Biochemist: A helical methionine on the target, a Trm112p-like protein from flowering plants, is surrounded by five binder side chains. The binder is a 91-residue minibinder.

Target: MRLFTHNMLSSNIKGVSNGFPLRIEVEQVLEKQVDFNPDFVKNLFPKLEWKALVDGARTLGYAELPEEADSSMLESEEFLRKVHHALLELHLEEGALTCPETGRKFPVTKGIPNMLLHEDEV

Starting design: QKKKREEREYLIDEFIEIFVKKFKKYFGLDDEEDIEEFVEYFRRYFYYPPGLNIKWLLEIIKEIDEELIKVFAKIFLDELEDFIELIEEEQ

Predicted structure:
Amino acid sequence: MRLFTHNMLSSNIKGVSNGFPLRIEVEQVLEKQVDFNPDFVKNLFPKLEWKALVDGARTLGYAELPEEADSSMLESEEFLRKVHHALLELHLEEGALTCPETGRKFPVTKGIPNMLLHEDEV
Amino acid sequence: QKKKREEREYLIDEFIEIFVKKFKKYFGLDDEEDIEEFVEYFRRYFYYPPGLNIKWLLEIIKEIDEELIKVFAKIFLDELEDFIELIEEEQ
């Protein structure tokens, strides 16, 4: 699971008012190279939940993202490469995603989050 | 809850319609049977893992340049295909 995917996942369990961000529990992280596209990063930046990306990246072992960021930083190729790396090149291979409100765990195996909800959870 | 699910299903249908129209040839969806099968798997994925922010996905696919959305779609669909295989194995 990439942080790109984590940034768009939330817990939609019945009765949860704020299921975002999912808490990341790490057993294994892999790095996988992705071709750098600076325009993709720039276009995606205003849609990102920035704090969730920074916190998620640190949990996966990448601490080079600034705590706060704005559109003026998009002029820096160095910044764009850091966002690209955190967003697309870090993979949670084994672990869990946890609802921040209920503590419900969604296992991640072979890089795939199992977000299936039971009928009584919807 | 039922009202939210119905709204989500409507948004999923809108996303799928836009996505298929724009990108079917990039994913080898040249045949109407292949398109229908893909759409049914896509709906099943979004129905069972309701954690995906479909509203966010719609905003991106409507506003992004076609070249950039290919990059988005490649990453997203790689993870979607893996997720569909996982769901099928558990059935």

Structural biologist: That is the target's Met8, met by the binder's Leu52, Asn53, Trp56, Leu57 and Phe76. The structures and binding effects here all come from prediction, not measurement.

Biochemist: What does p.Leu52Met do?

Structural biologist: It is predicted to be damaging. The binder's loop residue Leu52 rests on the target's Met8 and Leu9. The variant has no reliable pose, so the cause is unclear.

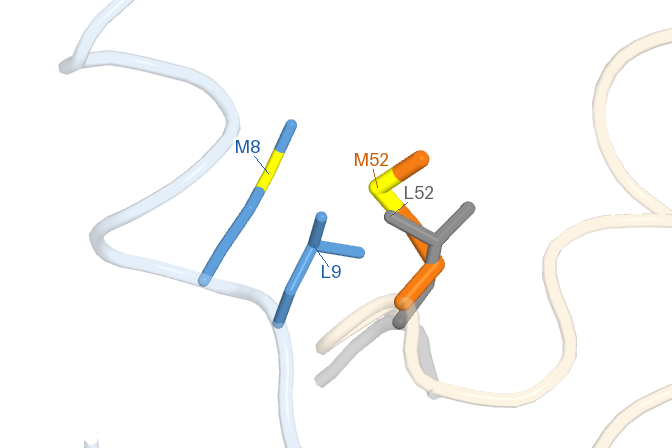
p.Leu52Met beside target Met8 and Leu9, with the old side chain gray, the new one orange and target residues blue. Only one of the repeated predictions is pictured each time, with dashes for its possible hydrogen bonds; the description keeps to bonds found in a majority of the models.

Biochemist: And p.Glu59Phe, in helix 3?

Structural biologist: That comes out behind in the prediction. Glu59 forms a salt bridge with the target's Lys47, which phenylalanine cannot do. That may explain it, though the new pose is uncertain.

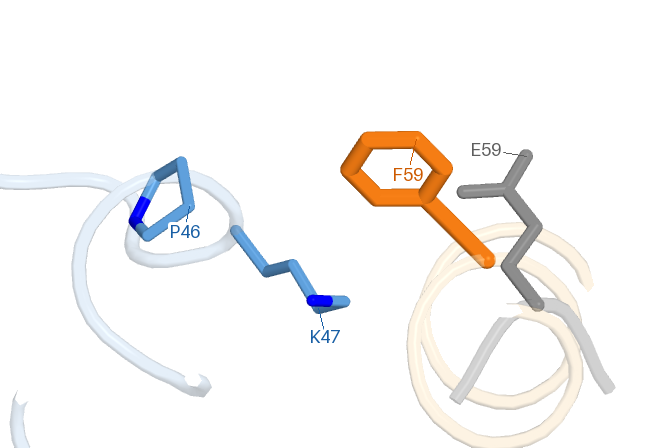
p.Glu59Phe with target Pro46 and Lys47.

Biochemist: What about p.Ile75Val/p.Asp82Glu, in helix 4?

Structural biologist: The pair is predicted to bind more weakly. Ile75 lies against the target's Arg2, Phe4 and Leu88, while Asp82 grazes its Ile112. Valine might underfill that patch, but the pose is unreliable and neither substitution is isolated.

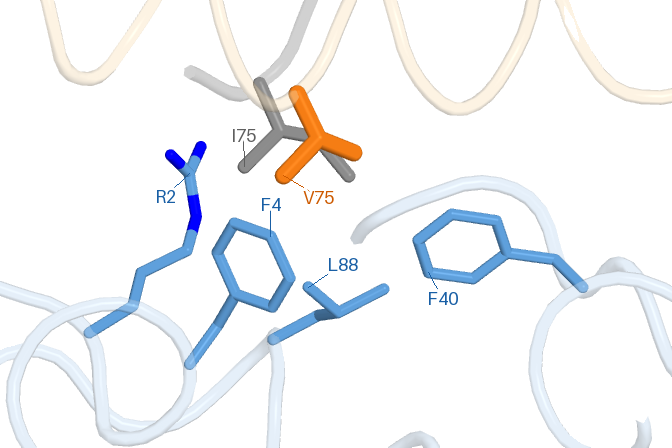
p.Ile75Val with target Arg2, Phe4, Phe40 and Leu88.

Biochemist: How does p.Ile64Phe fare?

Structural biologist: It is predicted to be advantageous. Ile64, in a loop, has no consistent target contact, whereas phenylalanine reaches the target's Phe40, Asn43 and Leu44. The larger ring probably covers hydrophobic surface that isoleucine misses. This becomes the best design so far, on which further variants build.

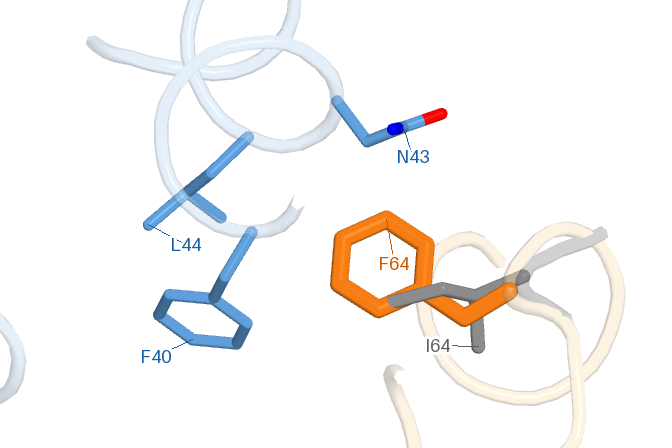
p.Ile64Phe with target Phe40, Asn43 and Leu44.

Biochemist: Then p.Ile60Met/p.Ile75Lys?

Structural biologist: It falls far behind in the prediction. Beforehand, Ile60 touches the target's Lys47, and Ile75 its Arg2, Phe4, Phe40 and Leu88. Lysine would put a positive charge on a greasy patch beside an arginine, but no dependable pose emerges, and the methionine could also contribute.

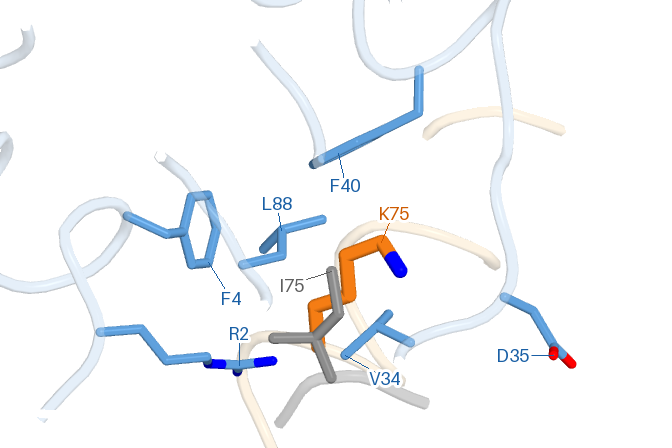
p.Ile75Lys with target residues including Arg2, Phe4, Phe40 and Leu88.

Biochemist: What happens with p.Tyr48Arg, in helix 2?

Structural biologist: It is predicted to be tolerated, with no real gain. Tyrosine leans on the target's Leu116, which arginine only brushes, and the binder's Pro50 and Ile75 lose touch with target Met115 and Arg2, respectively. These contacts seem to matter little here. Tyr48 stays.

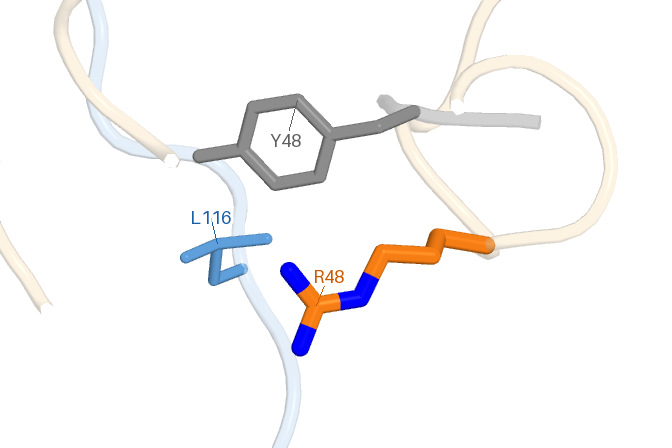
p.Tyr48Arg near target Leu116, with the old binder overlaid on the new pose.

Biochemist: And reversing a helix 4 charge with p.Glu79Arg?

Structural biologist: That variant is predicted to bind more weakly. Glu79 makes a salt bridge to the target's Arg2 and a hydrogen bond to its Thr5. Arginine instead bonds to the backbone of target Lys110 and sits near the positive Lys32. Trading attraction for repulsion plausibly outweighs the new bond.

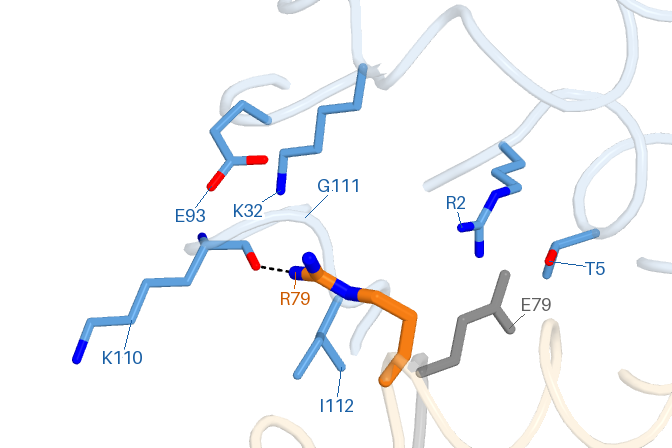
p.Glu79Arg with target residues including Arg2, Thr5, Lys32 and Lys110.

Biochemist: What of p.Trp56Val/p.Leu68Asn?

Structural biologist: It comes out far ahead in the prediction. In helix 3, Trp56 contacts the target's Phe4, Met8, Leu44 and Lys47, and bonds to the Lys47 backbone; valine keeps only the side-on packing with Met8 and Lys47. In helix 4, Leu68 covers target Asp39, Phe40 and Asn43; asparagine retains Phe40. The binder's Phe64 now also reaches Lys47. Less bulk may let the helices settle better, but the contacts don't readily explain the gain, and neither substitution can be credited alone. Both enter the best design so far.

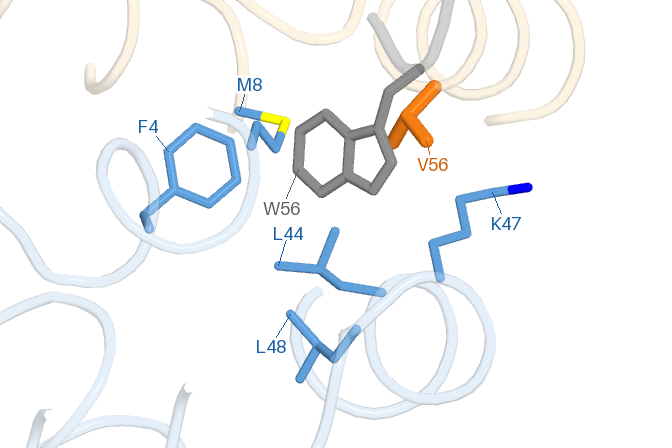
p.Trp56Val with target Phe4, Met8, Leu44, Lys47 and Leu48.

Biochemist: How about p.Ile60Leu?

Structural biologist: The prediction finds it damaging. Both isomers pack from helix 3 against the target's Leu44 and Lys47. With leucine, however, the binder's Glu63 loses its salt bridge to Lys47, and Phe64 leaves Leu44 and Lys47. The different branching apparently unsettles its neighbours.

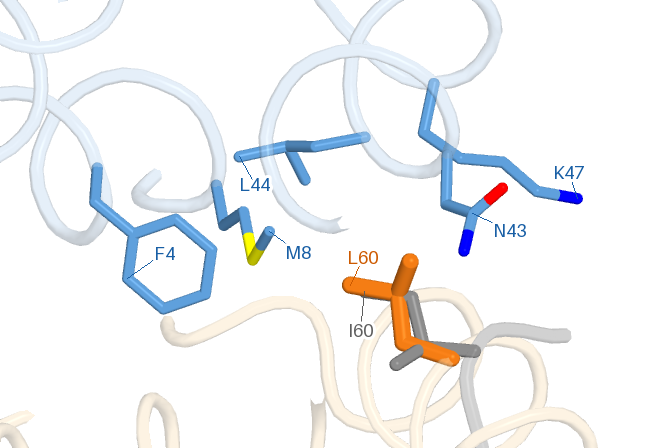
p.Ile60Leu with target Phe4, Met8, Asn43, Leu44 and Lys47.

Biochemist: And p.Pro50Gly/p.Glu59Arg?

Structural biologist: It is predicted to bind much more weakly. Pro50, in a loop, nestles against the target's Asn12 and Met115; glycine offers just a backbone hydrogen bond to Asn12. Arg59 replaces the salt bridge to target Lys47 with like charges, and the binder's Val56 slips off that lysine. Repulsion and a floppier loop could both contribute.

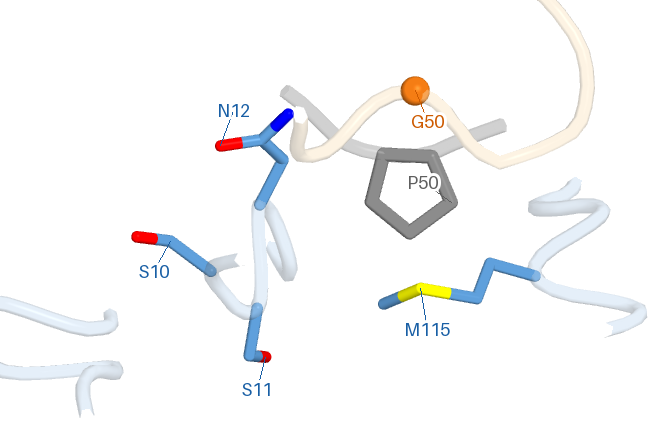
p.Pro50Gly with target Ser10, Ser11, Asn12 and Met115.

Biochemist: What does p.Pro50Glu do?

Structural biologist: It comes out level in the prediction. Glutamate gives up proline's packing and only skims the target's Asn12 and Leu117, suggesting that the ring is dispensable. Pro50 is retained.

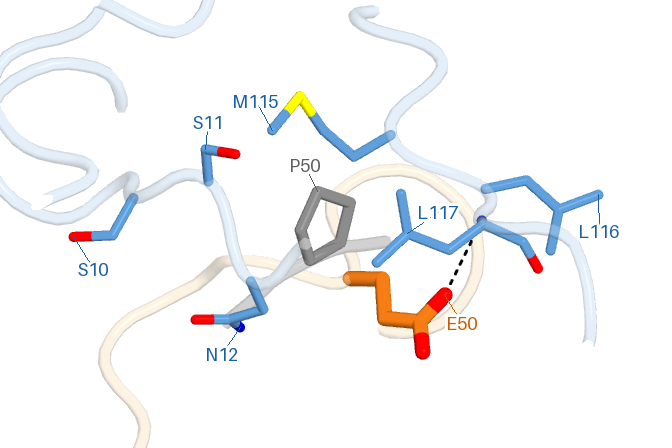
p.Pro50Glu with target residues including Asn12, Met115 and Leu117.

Biochemist: And p.Leu52Met on the current background?

Structural biologist: This time it is predicted to be tolerated. Methionine keeps leucine's contacts with the target's Met8 and Leu9 and adds Thr5, without benefit. Perhaps the remodelled interface accommodates a flexible side chain more easily than the starting one. Leu52 remains.

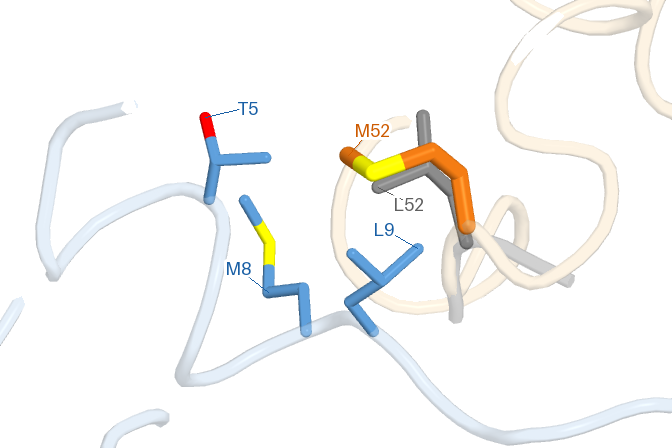
p.Leu52Met with target Thr5, Met8 and Leu9.

Biochemist: What about p.Pro50Glu/p.Glu63Val?

Structural biologist: The combination comes out behind in the prediction. Glu50 swaps proline's packing for a backbone hydrogen bond to the target's Asn12. Val63, in helix 3, loses the salt bridge to target Lys47, and the binder's Phe64 parts from Asn43, Leu44 and Lys47. Since p.Pro50Glu alone is neutral, losing Glu63 is the likelier cause.

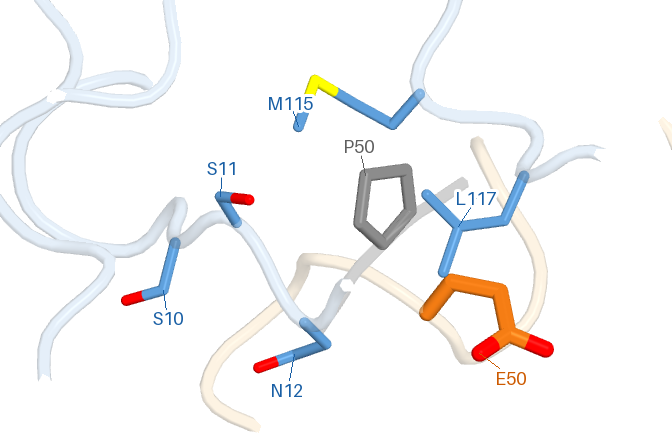
p.Pro50Glu with target residues including Asn12, Met115 and Leu117.

Biochemist: How does p.Glu79Lys compare?

Structural biologist: Weaker binding is predicted. Glutamate engages the target's Arg2 through both a salt bridge and a backbone hydrogen bond; lysine merely grazes its Met1, His91, Gly111 and Ile112. The binder's Tyr48 also leaves target Leu116. As with arginine, the likely problem is replacing an acid beside Arg2 with a base.

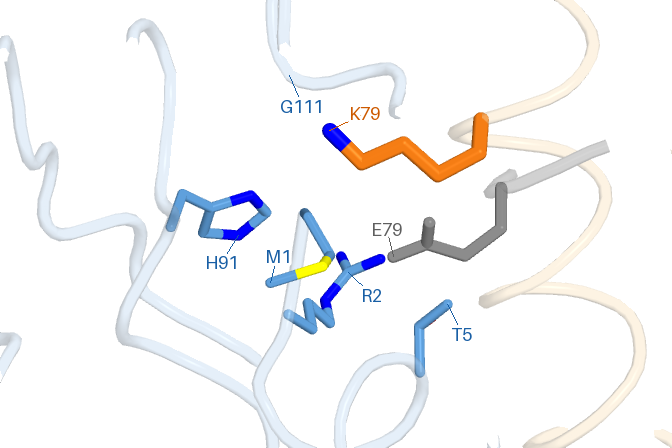
p.Glu79Lys with target Met1, Arg2, Thr5, His91 and Gly111.

Biochemist: And p.Pro49Val?

Structural biologist: It is predicted to bind more tightly. In this loop, proline hardly reaches the target's Met115, whereas valine packs against both Pro113 and Met115. The binder's Tyr48 gains a hydrogen bond to target Asn114, and Asn68 meets Asp39, although Val56 loses Lys47. A branched hydrophobe on a less constrained backbone probably fits the target's loop better. This is now the best design so far.

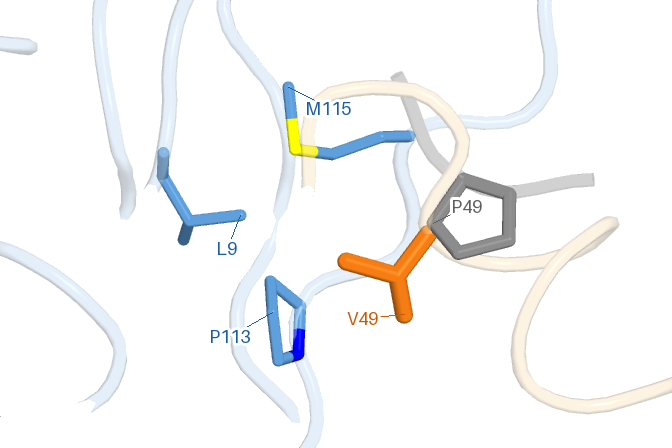
p.Pro49Val with target Leu9, Pro113 and Met115.

Biochemist: With that valine next door, what does p.Tyr48Arg do?

Structural biologist: Again, it is predicted to be tolerated. Tyrosine now spans the target's Ile112, Pro113, Asn114 and Leu116. Arginine keeps only Asn114 packing and the backbone bond to Met115, while the binder's Val49 loses its packing and Pro50 its bond to target Asn12. A new salt bridge from binder Asp82 to target Lys32 may compensate. Tyr48 is kept.

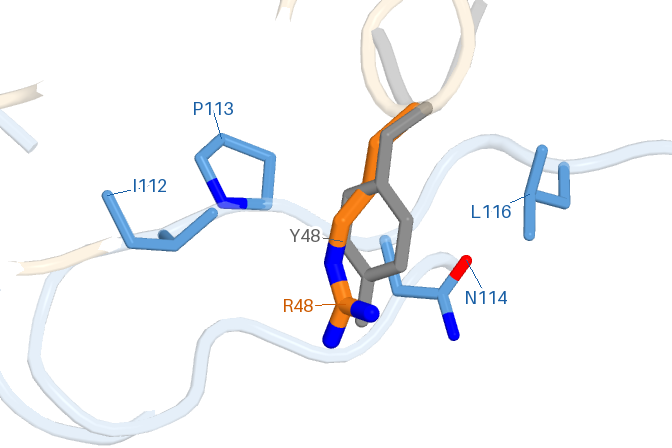
p.Tyr48Arg with target Ile112, Pro113, Asn114 and Leu116.

Biochemist: Which design is best overall?

Structural biologist: The one carrying p.Pro49Val/p.Trp56Val/p.Ile64Phe/p.Leu68Asn. It comes out far ahead of the start in the prediction, with a confidently modelled interface.

Final design: QKKKREEREYLIDEFIEIFVKKFKKYFGLDDEEDIEEFVEYFRRYFYYVPGLNIKVLLEIIKEFDEENIKVFAKIFLDELEDFIELIEEEQ

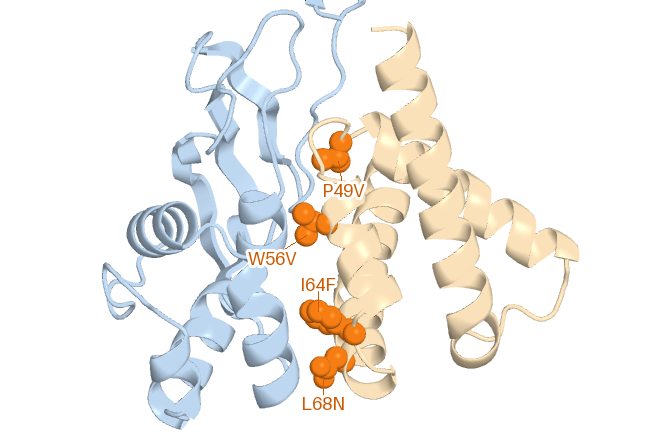
The final complex, with the target pale blue, the binder pale orange and side chains that differ from the start as orange spheres.

Biochemist: So what does this target want from a binder?

Structural biologist: The predictions favor hydrophobic cover with acids alongside. Binder Leu52, Val56 and Leu57 enclose the target's Met8, while Gly51 and Asn53 make backbone bonds to its Ser10 and Met8. Ile60, an aromatic ring at 64, Phe72 and Ile75 cover the target's Phe4, Phe40, Leu44 and Leu88. Valine at 49 suits its Pro113 and Met115, and the smaller Val56 and polar Asn68 are favored as a pair. Glutamates at 59 and 63 complement target Lys47, and one at 79 suits the region of Arg2 and Thr5.

Binder positions 48 and 50 accept arginine and glutamate, respectively. The predictions argue against bases at 79, leucine at 60 and removing the acids facing Lys47. Shrinking or charging Ile75 also looks unfavorable, though that evidence comes only from paired substitutions.